Interviewer: The target is the FAD assembly factor SdhE from Thorsellia: MTTHTNDNPLTPDQRARVKWACRRGMKELDLALMPFFDYEYDDLSYDEQVDFIRLLEHPDPDLFNWLMNKGLPQDEALQATIELIQNKNKQRGAVPYA

The starting binder is a nanobody: QVQLVESGGGLVQAGGSLRLSCAASGRTSSVYAIGWFRQAQGKEREFVATIYSRTLYTYYTNSVKGRFTISRDDATNTVYLQMNSLKPEDTAIYYCAARVGDSGSGLDKQIFYDYWGQGTQVTVSS

Predicted starting complex, target first:
């Protein structure tokens, strides 16, 4: 294997940048993504963390449609990531976010 | 379409450093990731490092981890590969490549990169 399987944890600079990427400037997206990152990200498996970071690379219309159940990504791992975000957010409820 | 131009290659002694640049132009707003691959004489092209466009998340092949650093300047659409502690086995033509879609999780798979530069030679002498 030429690849290291553990690139966790994020450095402080990387964490700040990923958090910045969670803030989309739309209420619906900010409420879904920012608390999920703040409260759930560190407890995810490595594969789940990589998939979340990969999800953040997608444009706002895609994220909005997927998180508001107006469509699904074609990629099965991204589908699982959307479901994970929704499930964790539902279980946790509303929390403050920065 | 996306155009990629590499620069910064050259001859350097073992233990030395070089910084490669990949300047991207064209429809760069659709670029999902930019990566570096390399091909040594008589070998298959291999993955080196990649960086995501929005999160700036970086991923490296094990043989360069700790020695190479990939970074991005959003203002100039330029990706850099800082190569420190160079070894003769790092000798290769280095290619930058751009991925404009999310065809899967494989950041290290050259099949997922849609646009390629012409390459820049890096030679590390012992």

Where do they meet?

Designer: Numbering each chain sequentially, rather than by antibody convention, the site centres on the target helix bearing I53, R54 and E57. The binder's CDR2 loop lies against it and extends to target L10 and R17, while CDR1 and CDR3 approach target H58. All structures and binding effects here are computed and would need experiments to confirm them.

Interviewer: The first round changes the binder's Y to K at position 32 and D to F at position 102. What happens?

Designer: Binder Y32 rests against target E57 and H58, while D102 makes a salt bridge to target R54 and a hydrogen bond to H58. The pair brings a large predicted loss. No reliable bound arrangement emerges, so neither substitution can be singled out.

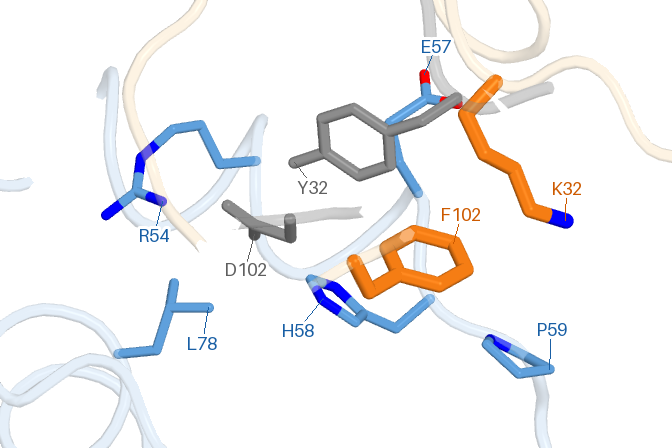
Y to K at position 32 and D to F at position 102, with old side chains gray, new ones orange, and target residues including R54, E57 and H58 blue. In every panel, a dashed line is a polar contact in that particular model; the discussion ignores those that don't recur across predictions.

Interviewer: And D to F at position 102 with G to S at position 104?

Designer: Binder D102 has that salt bridge, and G104 only grazes target R54 and D75. This comes out far behind in the prediction, again without a dependable placement. Losing the bridge may contribute.

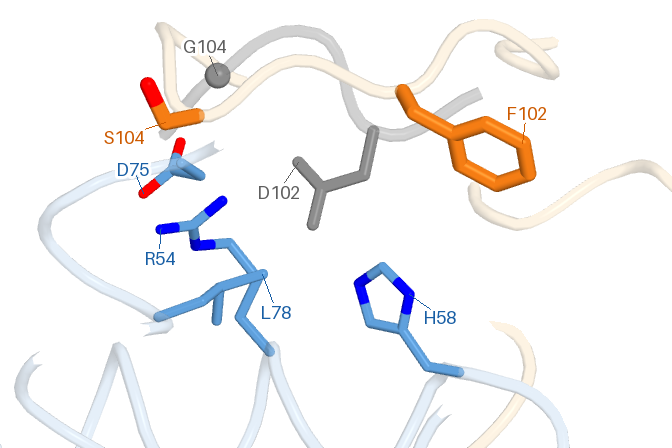
D to F at position 102 and G to S at position 104, overlaid on the earlier pose beside target R54, H58 and D75.

Interviewer: What about S to K at both positions 53 and 105?

Designer: Binder S53 hydrogen-bonds through backbone to target E57, and S105 bonds to target R54. The prediction is about level, so the parent sequence stays. Binder K53 keeps the backbone bond, which needs no particular side chain, while K105 finds no lasting partner.

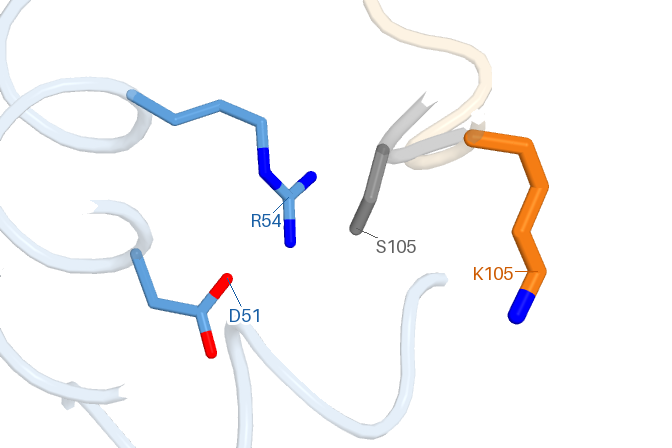
S to K at position 105, with target D51 and R54.

Interviewer: Next are Y to R at position 32, L to G at position 56 and D to E at position 102.

Designer: Binder Y32 and D102 flank target H58, and binder L56 leans on target R17. The variant is inferior by the score. Its placement is too uncertain for contacts to explain why.

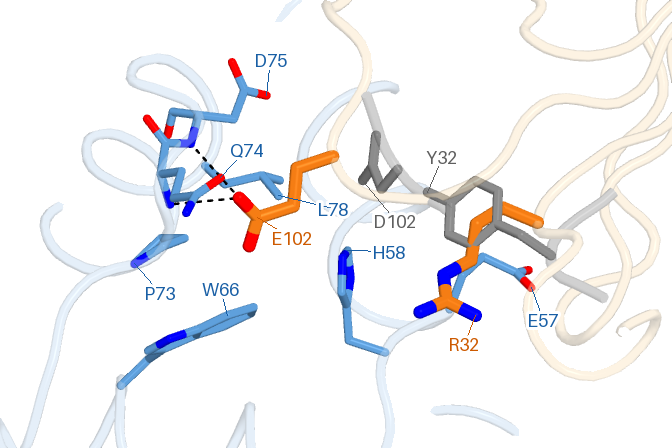
Y to R at position 32 and D to E at position 102, with target E57, H58 and D75.

Interviewer: How do Y to F at position 52 and S to R at position 105 fare?

Designer: Binder Y52 lies across target I53, R54 and E57, and S105 bonds to that same R54. This is a predicted gain and becomes the parent sequence. Binder F52 keeps the packing, R105 forms salt bridges with target D47 and D51, and binder Y57 gains a hydrogen bond to target N8. Arginine's broad charged tip may engage the acidic pair where lysine did not, despite target R54 nearby, but its contribution is not isolated.

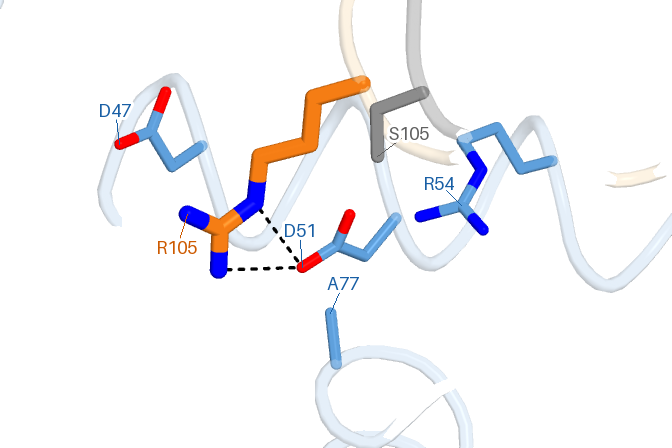
S to R at position 105, with target D47, D51 and R54.

Interviewer: Then Y to K at position 32 and Y to F at position 57?

Designer: Binder Y32 touches target E57 and now hydrogen-bonds to H58. Binder Y57 covers target L10 and I53 and bonds to N8. The variant comes out ahead in the prediction, and both substitutions carry forward. Packing persists at both positions, though those hydrogen bonds go, as does one between binder T58 and target N8. The hydroxyls seem dispensable, and K32, part of the first round's loss, is acceptable in this setting.

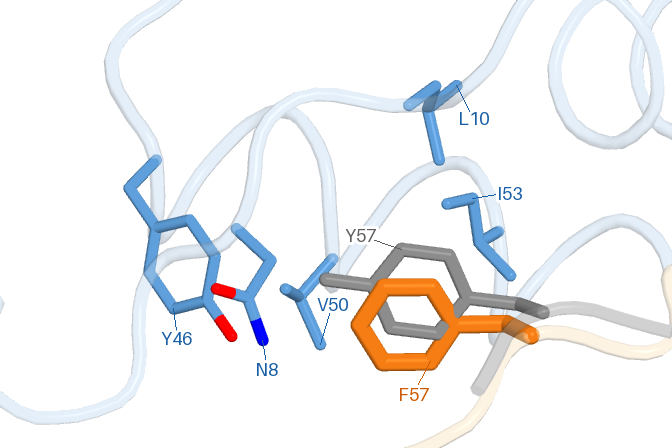
Y to F at position 57, with target N8, L10 and I53.

Interviewer: What follows from F to L at position 52, L to I at position 56 and G to L at position 104?

Designer: Binder F52 covers the central helix, binder L56 meets target R17, and G104 skims target R54 and D75. The predicted loss is large, with no trustworthy docking. Removing the ring is one possible cause among three.

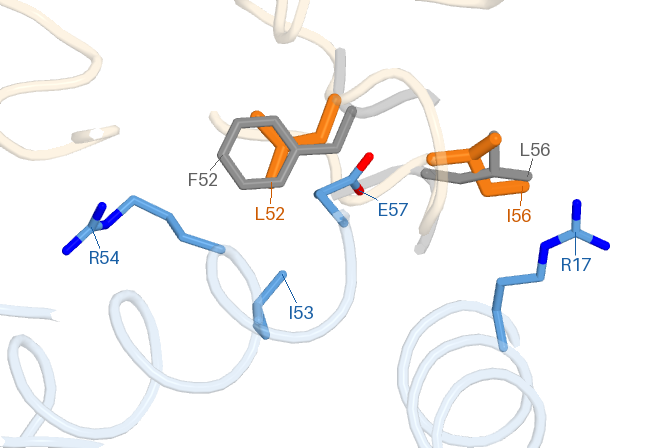
F to L at position 52 and L to I at position 56, with target R17, I53, R54 and E57.

Interviewer: And F to M at position 52 with T to I at position 58?

Designer: Binder F52 contacts target I53, R54 and E57, while T58 just brushes target Q14. By the score, this is inferior. Binder M52 loses target I53, and I58 has no consistent contact. A flexible chain may cover the helix less well than a flat ring.

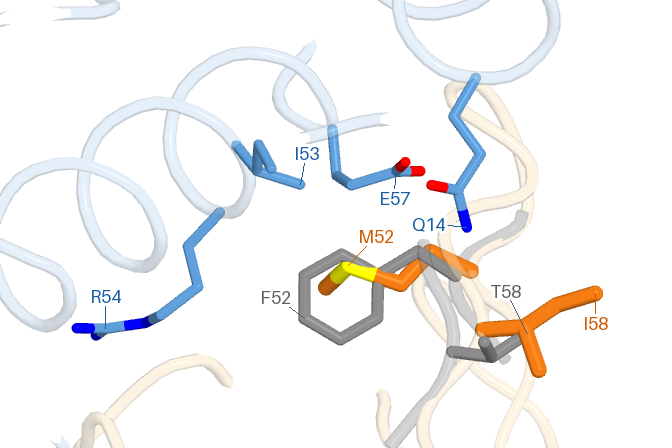
F to M at position 52 and T to I at position 58, with target Q14, I53, R54 and E57.

Interviewer: What of F to W at position 52 and F to L at position 57?

Designer: Both binder rings touch target I53, and F57 also meets target L10. The prediction puts this far behind. Binder W52 loses target I53, while L57 trades target L10 for Q14, R17 and V18. Binder R54 also loses its backbone bond to target R17, and T55 its contact with target L56, suggesting that CDR2 sits differently.

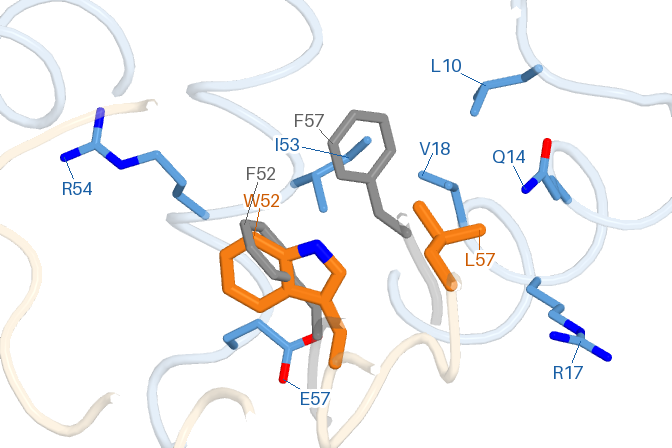
F to W at position 52 and F to L at position 57, with target L10, Q14, R17 and I53.

Interviewer: Now D to F at position 102, G to S at position 104 and L to F at position 107?

Designer: In this parent sequence, D102 hydrogen-bonds to the backbone of target Q74 and D75. Binder G104 lightly touches target R54 and D75, and L107 grazes target V50 and R54. The result is a predicted tie, and nothing is kept. Binder F102 settles against target R54, E57 and H58, S104 makes a backbone bond to target D75, and F107 meets target H4. Binder Y59 and Y60 gain contacts too, so added contacts need not bring improvement. The milder result than in round two may reflect F107 or the changed parent sequence.

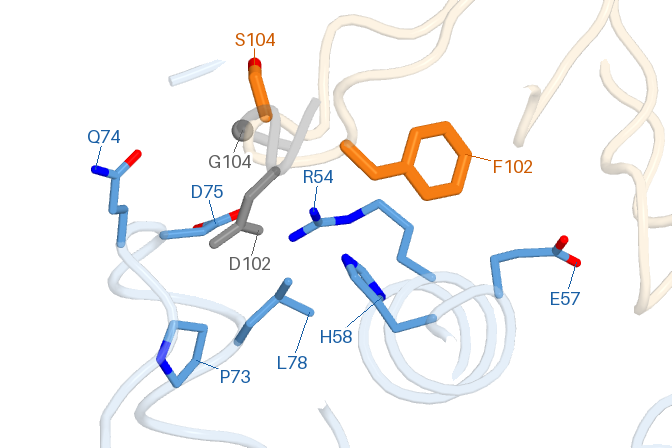
D to F at position 102 and G to S at position 104, with target R54, H58, Q74 and D75.

Interviewer: Suppose it is R to L at position 99, with G to S at position 104 and L to F at position 107?

Designer: Binder R99 holds a positive charge near target R54, while G104 and L107 make only glancing contact. This is superior by the score and becomes the parent sequence. Binder L99 has no stable target contact, S104 makes a backbone bond to target R54, and F107 spans target H4, V50 and R54. Binder Y59 meets target H4 and N8, and Y60 makes a backbone bond to that N8. The edge over the previous round may come from relieving repulsion, keeping D102, or both.

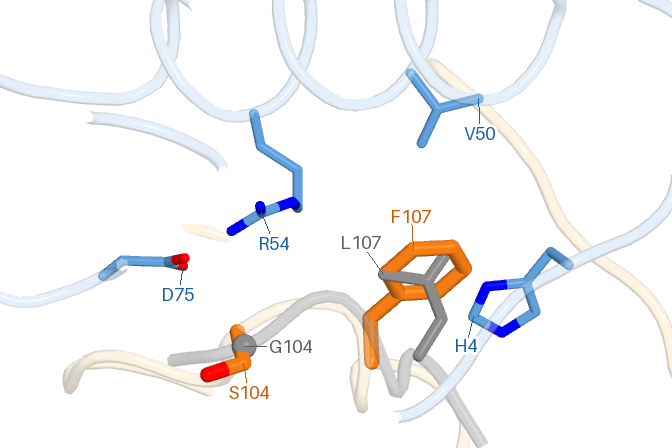
G to S at position 104 and L to F at position 107, with target H4, V50, R54 and D75.

Interviewer: How about the binder's R to V at position 54 and T to W at position 55?

Designer: Binder R54 makes backbone bonds to target R17 and E57. Binder T55 nestles against target I53 and L56 and hydrogen-bonds to E57. A large predicted loss follows, with no convincing pose. Tryptophan may be too bulky there, although the valine could also be responsible.

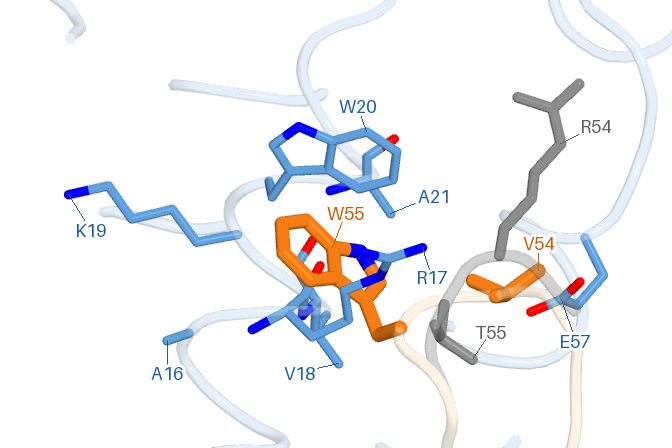
R to V at position 54 and T to W at position 55, overlaid on the earlier pose beside target R17, W20, A21 and E57.

Interviewer: And F to Q at position 52 with F to W at position 57?

Designer: Binder F52 spans target I53, R54 and E57, and F57 now covers target L10, V50 and I53. The pair is far inferior by the score. Binder Q52 retains only target E57, and W57 loses target L10. Binder Y59 gains a hydrogen bond to target H4, but contacts with target N8 vanish, along with binder K65's salt bridge to target D7. The phenylalanines may help position their neighbours.

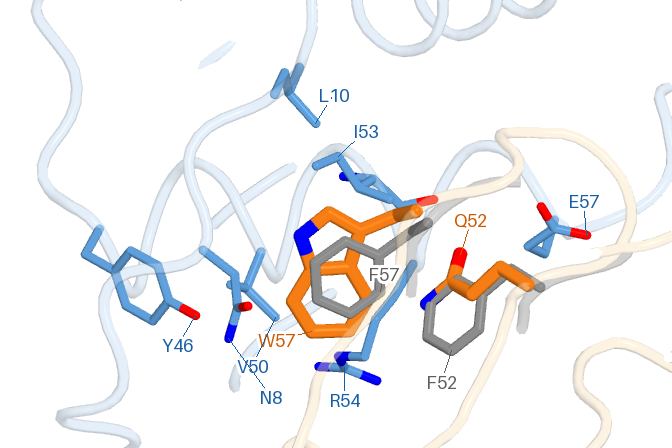
F to Q at position 52 and F to W at position 57, with target L10, V50, I53 and E57.

Interviewer: What happens with F to A at position 52, Y to F at position 59 and D to R at position 108?

Designer: Binder F52 sits on the helix, Y59 against target H4 and N8, and D108 hydrogen-bonds to that H4. This falls far behind in the prediction. The complex is unresolved, though stripping away the ring and reversing a charge are both plausible costs.

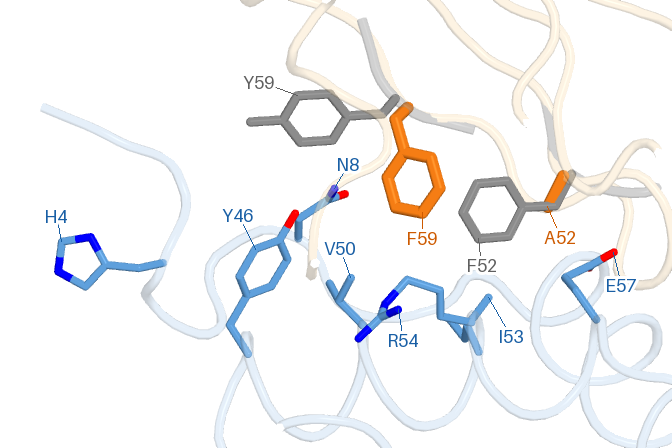
F to A at position 52 and Y to F at position 59, with target H4, N8, I53 and R54.

Interviewer: Consider F to W at position 52 and T to S at position 55.

Designer: Binder F52 and T55 both contact target I53 and E57. The predicted loss is large, and no pose is credible. Serine lacks threonine's methyl group for packing, but both rounds containing W52 fare badly, so the larger ring is also suspect.

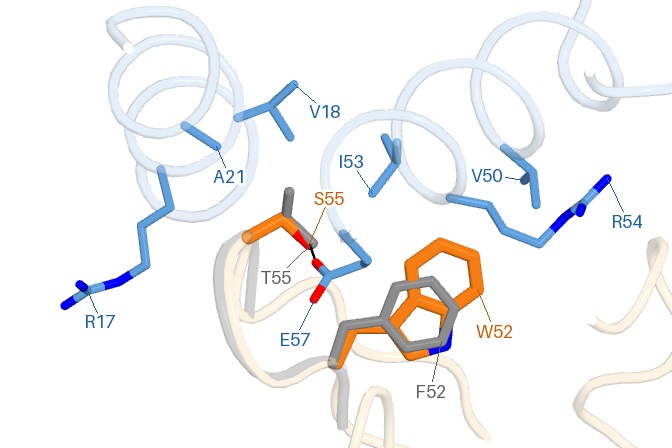
F to W at position 52 and T to S at position 55, with target R17, I53, R54 and E57.

Interviewer: And Y to R at position 59 with F to I at position 107?

Designer: Both binder rings touch target H4, with Y59 also on target N8 and F107 on target V50 and R54. This comes out far behind in the prediction. Neither replacement holds a target contact. Binder S103 gains a backbone bond to target R54, but F57 loses target V50, R105 its bridge to target D47, and D108 its bond to target H4. One or both rings probably support this edge of the interface.

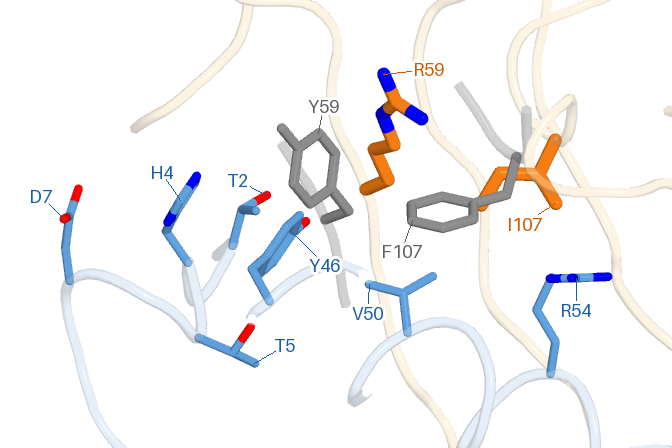
Y to R at position 59 and F to I at position 107, with target H4, V50 and R54.

Interviewer: Which design is best overall?

Designer: The one from round eleven, far ahead of the start in the prediction and with a confidently modelled interface. It carries K32, F52, F57, L99, S104, R105 and F107: QVQLVESGGGLVQAGGSLRLSCAASGRTSSVKAIGWFRQAQGKEREFVATIFSRTLFTYYTNSVKGRFTISRDDATNTVYLQMNSLKPEDTAIYYCAALVGDSSRGFDKQIFYDYWGQGTQVTVSS

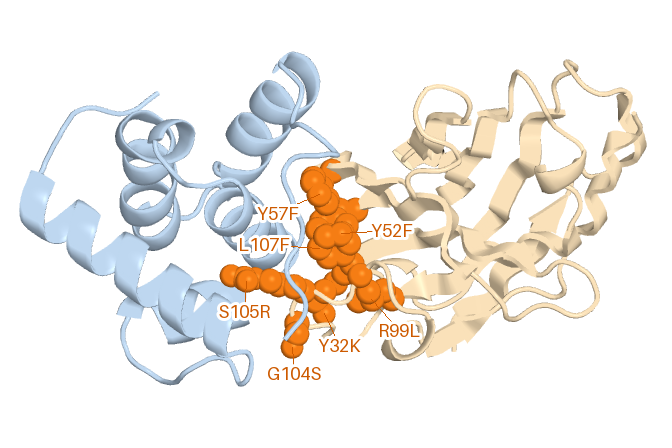
The whole final complex, target pale blue and binder pale orange, with side chains that differ from the start as orange spheres.

Interviewer: What does this target want from a binder?

Designer: The predictions favor phenylalanines at binder positions 52 and 57 around target I53, with a small threonine at 55 and the CDR2 backbone bonding to target E57. They favor arginine at 105 facing target D47 and D51, and aromatic rings at 59 and 107 by target H4. Binder D108 and K65 add polar contacts to target H4 and D7, respectively, while a neutral residue at 99 may avoid repelling target R54.

They disfavor designs that shrink, enlarge or add polarity to binder F52, put leucine or tryptophan at 57, replace T55, or remove the rings at 59 and 107. Because every round combines substitutions, each preference for a single position remains an inference.